# Substitutions in an antibody Fv against holo-[acyl-carrier-protein] synthase

The target is holo-[acyl-carrier-protein] synthase from Lachnospiraceae: MILGIGCDLLEIGRMERLLRRRTGLNRIFTERELSHAAGRSAVLAGDFCVKEALSKAFGTGLSAFSLPEVEVLRDPAGKPYVVLYGRARALYERLGGRRILVSISDTRELVMAQALLEG

The starting Fv, numbered sequentially along each chain: VH: QVQLVQSGAEVKKPGASVKVSCKASGYNIEVTLMNWMRQAPGQGLEWMGWIFEFADKTTYADKFQGRVTFTLDTSISTAYMELSRLRSDDTAVYYCARLYPPDDGSNDDDTIWGQGTLVTVSS VL: DVVMTQSPLSLPVTLGQPASISCRSSQSLYYGNRISLLHWYLQKPGQSPQLLIYLESNRASGVPDRFSGSGSGTDFTLKISRVEAEDVGVYYCMQNVYDIYTFGQGTKLEIK

Here is the predicted structure of the unmutated complex.
């Protein structure tokens, strides 16, 4: 059963500008996300979009958990998936979540992500 | 050192507007929720809303919807709260704050309050 | 709108004695009883509020273990096992469900 769906869109240039400031990234991203991205703005923009899309799929908004509590990783085939911690994990379990599916798509200028919460 | 420093006290007449500034140092205000609260004399804290600049999102408490506007100027690391059509019951100390509760055991780095700005509305 | 109601509003306590503060939410839980985006803050005289308890029962870093939080559904409690002089101030509960923050009215703790 689908419990929620969310999507998000971000201009990659906004992430590029944030990366040039080089401060506050740990408020959004885990060390593994930063390491995997290796400075690539499109990758981090995609990871951010997943986190925001999932907040919409939960229906709780952005204040309910910190963004690093949704960790966006890649499997060996390069497919994105999420790992949840803390308040994000608690919300997922309380909502009756069994699986989260995510997808990321980009152009040269935009990235989009979708998150689907199954119960 | 991380701190939030607010503009000075203001006296306004009913019907006017006030714009309170909140200058951050020591961190990037773009990537966190910036909250605004107020505290009327002898009263408790009242939340007015938040802005999260990087996410391009703003949330206002229903009571203030239509009268309050939050903005940021990231080039000077400053947040603003403007409240219009002031009434005498808007007399309060107004605070900016970062209110993220910690989720990993750290605490004081995630909660920072400005010193407050007294706004007095009197005829 | 979520209303957070604290009691008592004024709490005189003798040094070394226990104290207990209640907080009640006006709405039953939208996600059920186990999700508690409920936090406790202390505003000491002349200071900014500081976080004491997050997510109902977790002590913030550096908070003494004489502070504890508990709750069930819409009813939450902050306890201080032995009040010390430094505990004087106004205690607030706060809930942030749905990106809306709501403070209780505050409980002013004073030494008799």

Every structure and every change in binding described here comes from calculation, not experiment.

## VH G105F

VH G105F gives a predicted gain. The CDR-H3 glycine makes no lasting contact, whereas phenylalanine lies against target P68, E69 and Y85. The ring probably helps by covering surface that glycine leaves exposed. This variant becomes the baseline.

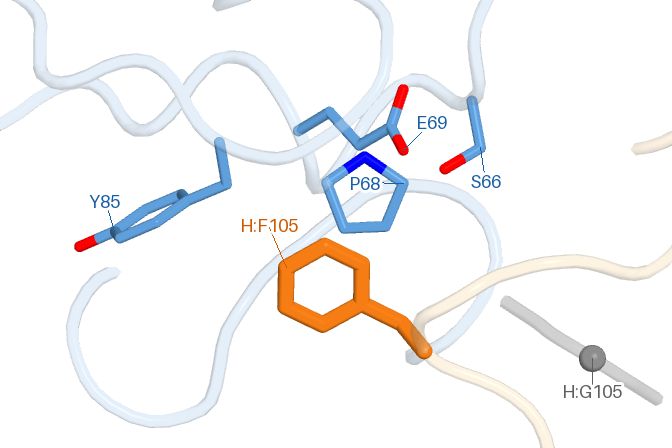
VH G105F by target S66, P68, E69 and Y85, with the old binder laid onto the new pose (old residue gray, new orange, target blue). These views use one predicted model apiece and draw its polar contacts as dashes; only those that persist from model to model count as bonds in the text.

## VH L33K

With VH L33K, predicted affinity falls. The CDR-H1 leucine only grazes target S63, while lysine hydrogen-bonds to it. Despite some new contacts elsewhere, VH T32 leaves target R27, VL Y31 leaves target L91, and the VL N96 backbone loses its bond to target S63. In this setting, the new bond apparently fails to repay the rearrangement.

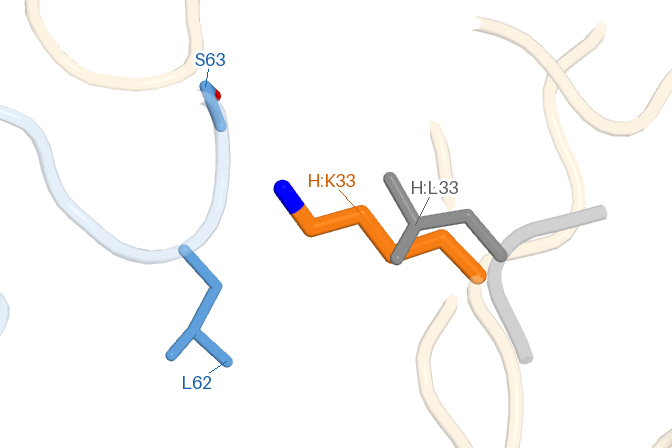
VH L33K beside target L62 and S63.

## VH Y100H and VL G32D/D99Y

VH Y100H with VL G32D/D99Y is strongly disfavored by the calculation. VL D99, in CDR-L3, hydrogen-bonds to the backbone of target L62 and S63 and to the S63 side chain; tyrosine merely rests against target T60 and G61. VH H100 loses the tyrosine's bond to target R87, and VL position 32 stays peripheral. Losing the aspartate's bonds is a plausible cause, though not isolated here.

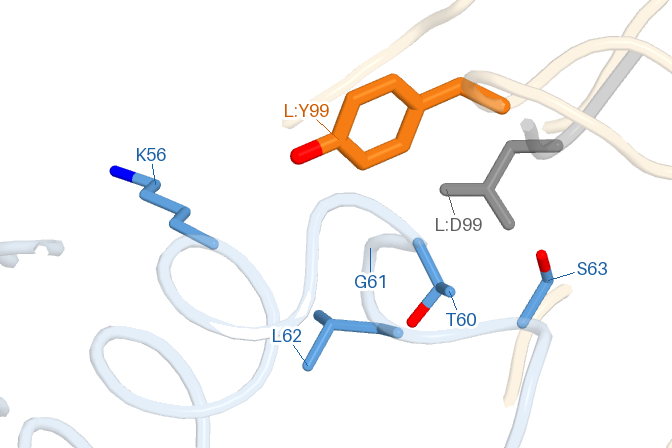
VL D99Y with target K56 and T60 through S63.

## VL I35D

VL I35D leaves predicted affinity about level. The CDR-L1 isoleucine only brushes target A90 and aspartate finds no stable partner, so there seems little to lose or gain. The baseline keeps isoleucine.

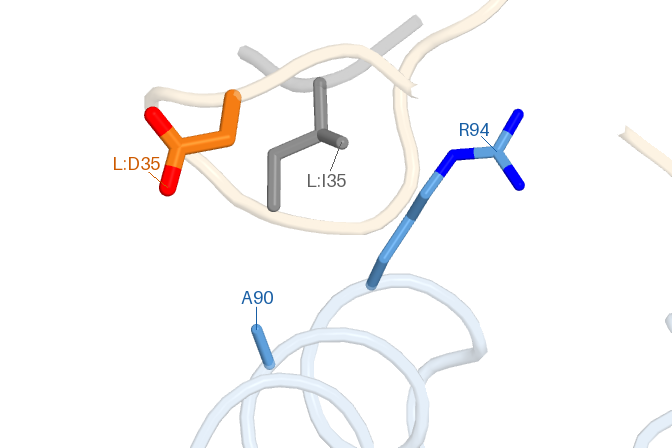
VL I35D near target A90 and R94.

## VH E53W/A55Y/D108I

VH E53W/A55Y/D108I produces a large predicted loss. In the baseline, the VH E53 backbone bonds to target R14, VH A55 sits just within reach of target F48, E52 and L62, and VH D108 has no regular partner. Bulky rings may overcrowd CDR-H2, but the variant cannot be placed reliably on the target, so this remains conjecture.

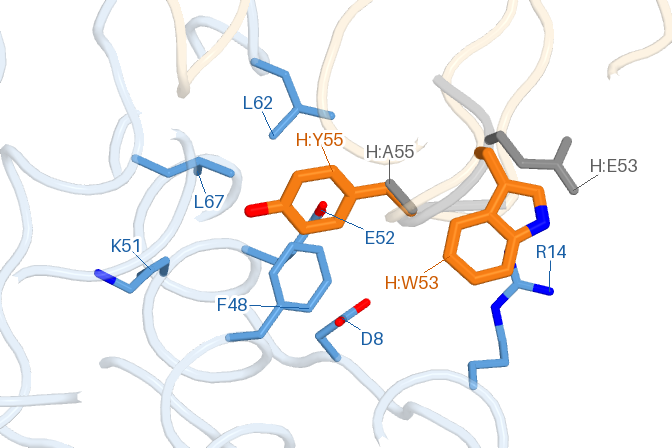
VH E53W/A55Y laid onto the baseline pose, near target R14, F48, E52 and L62.

## VH E30P/F105Y/D110Y

VH E30P/F105Y/D110Y comes out behind in the prediction. Salt bridges from VH E30 to target R21 and from VH D110 to target R27 disappear. VH Y105 still meets target P68 and E69 but no longer Y85. The pose shifts, and a new bridge from VH D56 to target R14 apparently does not compensate. Any of the substitutions could contribute.

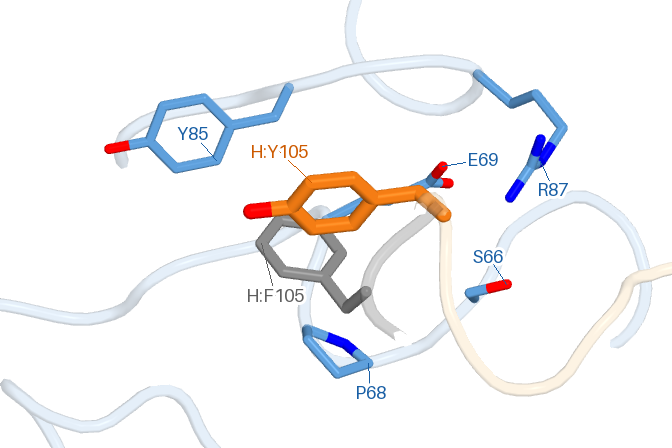
VH F105Y among target S66, P68, E69, Y85 and R87.

## VH D104P and VL Y31D

Pairing VH D104P with VL Y31D makes little predicted difference. Proline reaches target S66, where the aspartate had no firm contact, while VL D31 gives up the tyrosine's contacts with target T60, A64 and L91. VL I35 settles against target L91 and L95, so gains and losses may cancel. Neither substitution is kept.

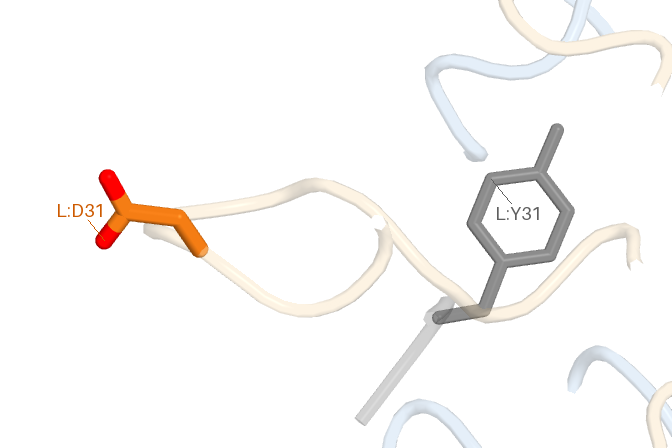
VL Y31D, with the old binder laid onto the new pose and no target residue near enough to draw.

## VH D56Y/P102G/D103Y

For VH D56Y/P102G/D103Y, predicted affinity falls sharply. VH Y56 turns a marginal contact into hydrogen bonds with target E11 and R14. However, VH G102 loses the backbone bond to target R87, and VH Y103 loses the aspartate's salt bridge to target R27 and hydrogen bond to S66. The CDR-H3 losses probably outweigh the CDR-H2 additions, and glycine may also loosen the loop.

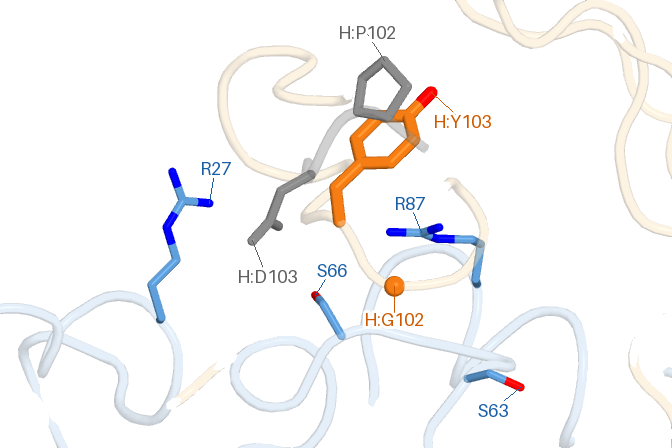
VH P102G/D103Y with target R27, S63, S66 and R87.

## VH F54Y

The calculation strongly disfavors VH F54Y. This CDR-H2 phenylalanine occupies a largely hydrophobic pocket formed by target L10, R14, M15, L18, I28 and F48. Tyrosine adds only a hydroxyl, yet no dependable binding pose emerges. The pocket likely lacks either room or a hydrogen-bond partner for that group.

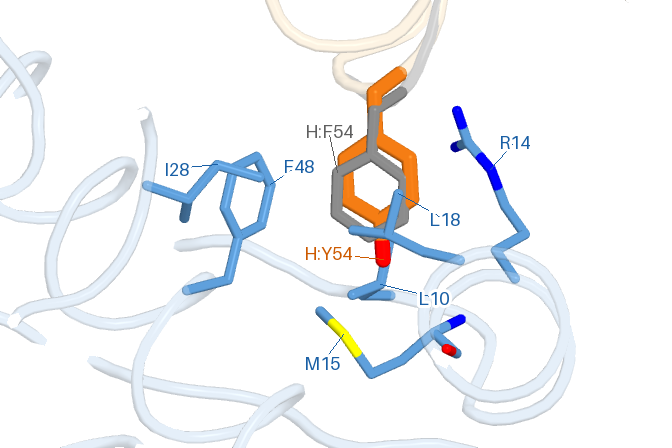
VH F54Y amid target L10, R14, M15, L18, I28 and F48.

## VL D99V

VL D99V brings a large predicted loss. Valine cannot accept side-chain hydrogen bonds from target L62 and S63, and it keeps no stable contact at all. Together with the earlier tyrosine variant, this single substitution suggests that the target loop calls for a compact hydrogen-bond acceptor.

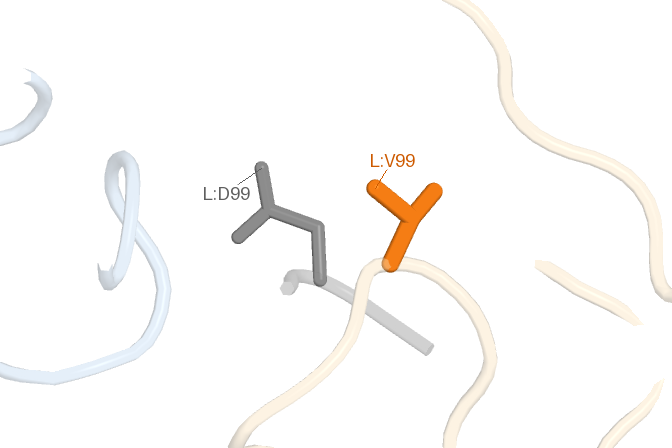
VL D99V, with the old binder laid onto the new pose and no target residue within drawing range.

## VL L37Y

VL L37Y comes out far behind in the prediction. The CDR-L1 leucine rests on target A64; tyrosine meets target R87 instead, and the VL N96 backbone bond to target S63 is lost. The larger ring may disturb the fit around this loop, although the contacts alone hardly explain so large an effect.

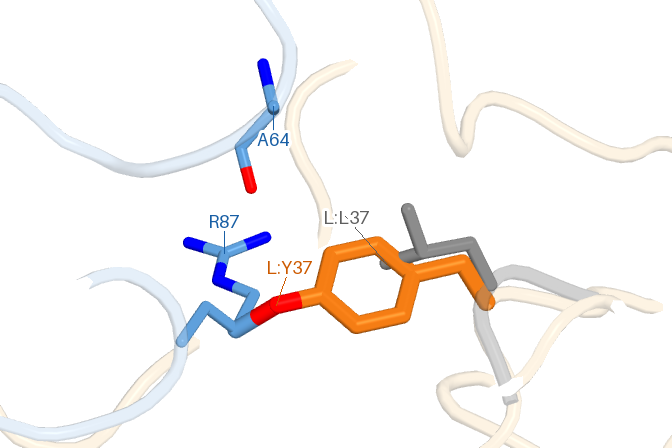
VL L37Y by target A64 and R87, with the old binder laid onto the new pose.

## VH Y100G/P101V/P102K

With VH Y100G/P101V/P102K, predicted affinity rises. Hydrogen bonds to target R87 from VH Y100 and the VH P102 backbone vanish, and of the new residues only valine even skims that arginine. These contacts do not explain the gain; replacing adjacent prolines may let CDR-H3 settle differently. All three substitutions join VH G105F in the baseline.

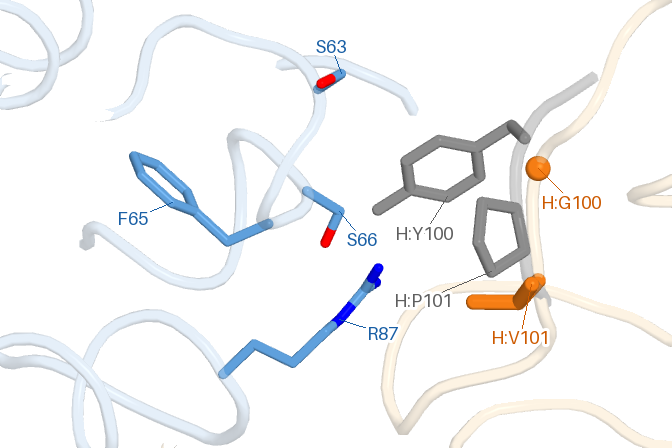
VH Y100G/P101V near target S63, F65, S66 and R87.

## VH D56N/D104P

VH D56N/D104P causes a steep predicted loss. VH position 56 remains at the fringe of target R14. Proline gains contact with target E69, but neighboring VH D103 loses its bond to target S66, and CDR-H1 loses packing against target T23 and S63. Proline was tolerated in an earlier combination, so any harm from it would depend on context; the charge removed at VH position 56 may also matter.

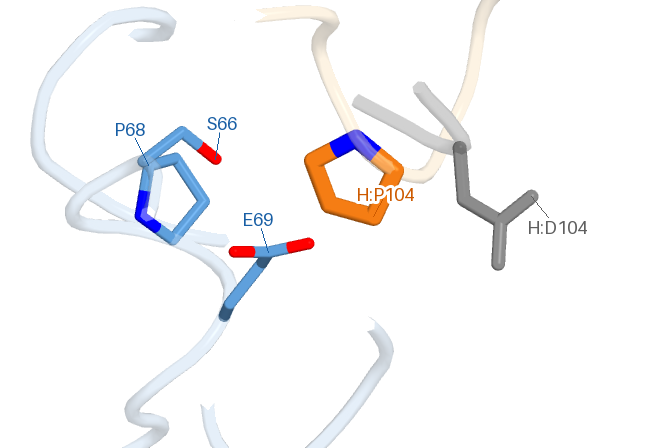
VH D104P beside target S66, P68 and E69.

## VH D103Y

VH D103Y alone is disfavored by the calculation. In this baseline, the aspartate hydrogen-bonds to target S66 and forms a salt bridge with R87, despite lying near the target's acidic E69. Tyrosine exchanges these interactions for packing against target P68. The polar contacts appear to be worth more than relief from charge repulsion.

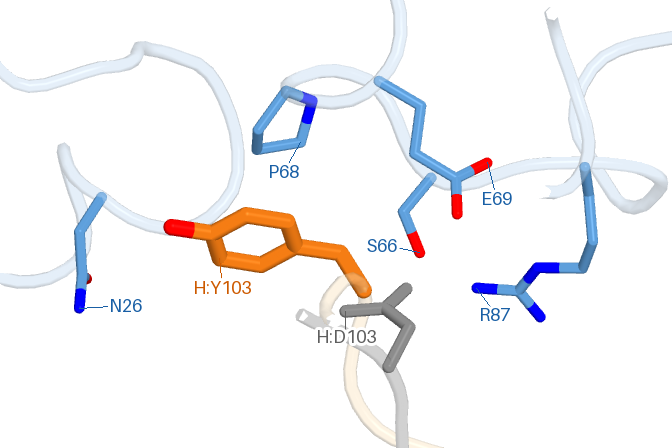
VH D103Y with target N26, S66, P68, E69 and R87.

## VL I35Q/N96Y

VL I35Q/N96Y comes out roughly even in the prediction. Glutamine drops the isoleucine's contact with target R87, and tyrosine replaces the asparagine's hydrogen bonds to target S63 with packing. The salt bridge to target R27 passes from VH D110 to VH D109. These contacts seem replaceable, and the baseline is unchanged.

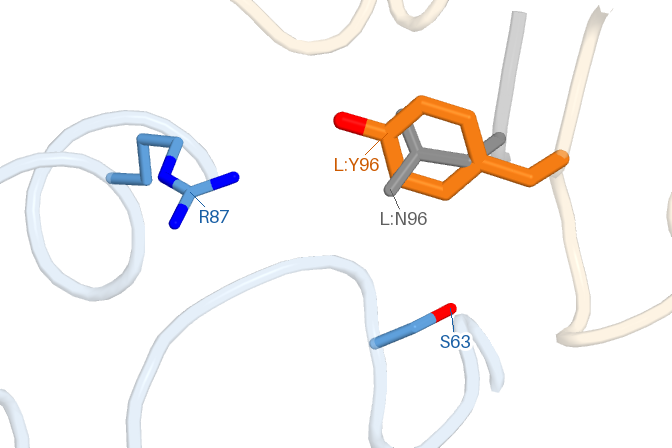
VL N96Y near target S63 and R87.

## VH L33K and VL Y31I

VH L33K with VL Y31I is favored by the calculation. Lysine keeps the leucine's contact with target S63, lies along L62 and hydrogen-bonds to its backbone. VL I31 trades the tyrosine's contact with target A64 for R87, retains L91 and adds a backbone-to-backbone bond there.

Since VH L33K alone was disfavored earlier, its effect may depend on the isoleucine or the altered CDR-H3, or the isoleucine may simply outweigh it. Both substitutions enter the baseline.

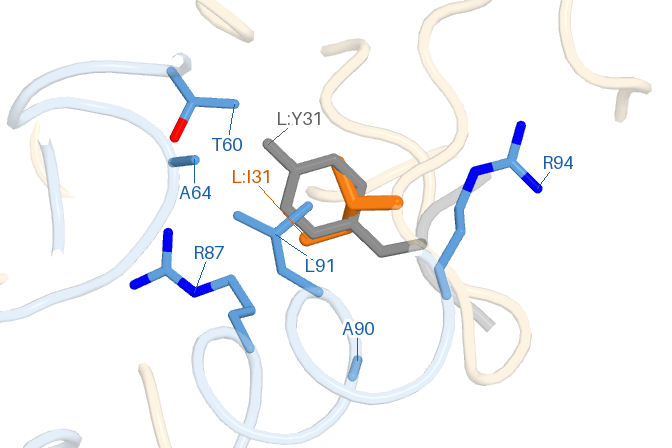
VL Y31I among target T60, A64, R87, A90, L91 and R94.

## VH F54L/F105M and VL N96Y

VH F54L/F105M with VL N96Y leaves predicted affinity essentially unchanged. VH L54 loses target L10 and R14 but holds M15, L18, I28 and F48, suggesting that the pocket accepts a smaller nonpolar group. VH M105 retains only target E69, while VL Y96 firms up a glancing contact with target S63. Opposing effects may be hidden here, and none of the substitutions is kept.

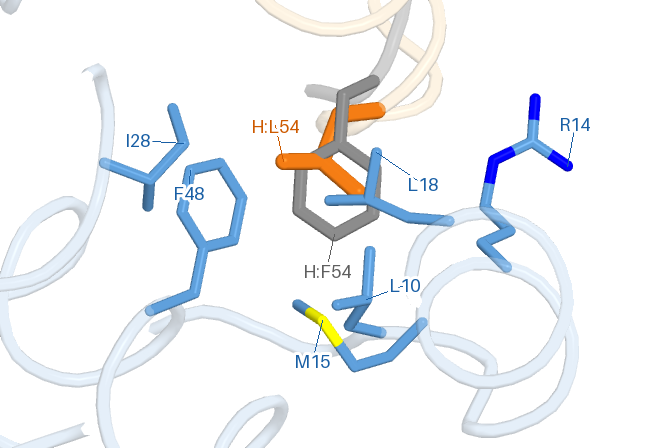
VH F54L amid target L10, R14, M15, L18, I28 and F48.

## The resulting design

The best design carries VH L33K/Y100G/P101V/P102K/G105F and VL Y31I. It comes out far ahead of the starting Fv in the prediction, with a confidently modelled interface.

Its sequence is: VH: QVQLVQSGAEVKKPGASVKVSCKASGYNIEVTKMNWMRQAPGQGLEWMGWIFEFADKTTYADKFQGRVTFTLDTSISTAYMELSRLRSDDTAVYYCARLGVKDDFSNDDDTIWGQGTLVTVSS VL: DVVMTQSPLSLPVTLGQPASISCRSSQSLYIGNRISLLHWYLQKPGQSPQLLIYLESNRASGVPDRFSGSGSGTDFTLKISRVEAEDVGVYYCMQNVYDIYTFGQGTKLEIK

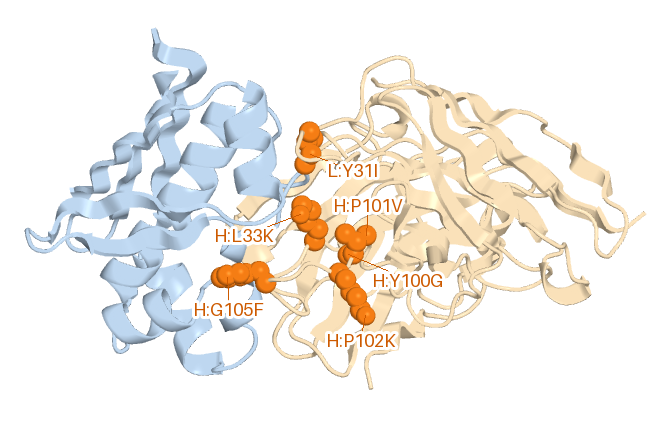
The final complex, with the target pale blue, the binder pale orange and side chains that differ from the start as orange spheres.

## What this target wants from a binder

The predictions favor a nonpolar side chain at VH 54, in the pocket around target M15, L18, I28 and F48, and phenylalanine at VH 105, over target P68, E69 and Y85. They favor aspartate at VL 99, bonding to the target's L62–S63 loop, and at VH 103, between target S66 and R87. Leucine suits VL 37, beside target A64.

Other preferences emerge only in combination: glycine, valine and lysine at VH 100–102, and lysine at VH 33 together with isoleucine at VL 31. VL positions 35 and 96 appear comparatively tolerant.

The calculations argue against tyrosine at VH 54 or VL 37, and against exchanging either key aspartate for a hydrophobic or aromatic group. More tentatively, they disfavor adding bulky rings at VH 53 and 55 or stripping the acidic partners of target R21 and R27. An added contact is not enough for a predicted gain, and must be weighed against what the rest of the interface gives up.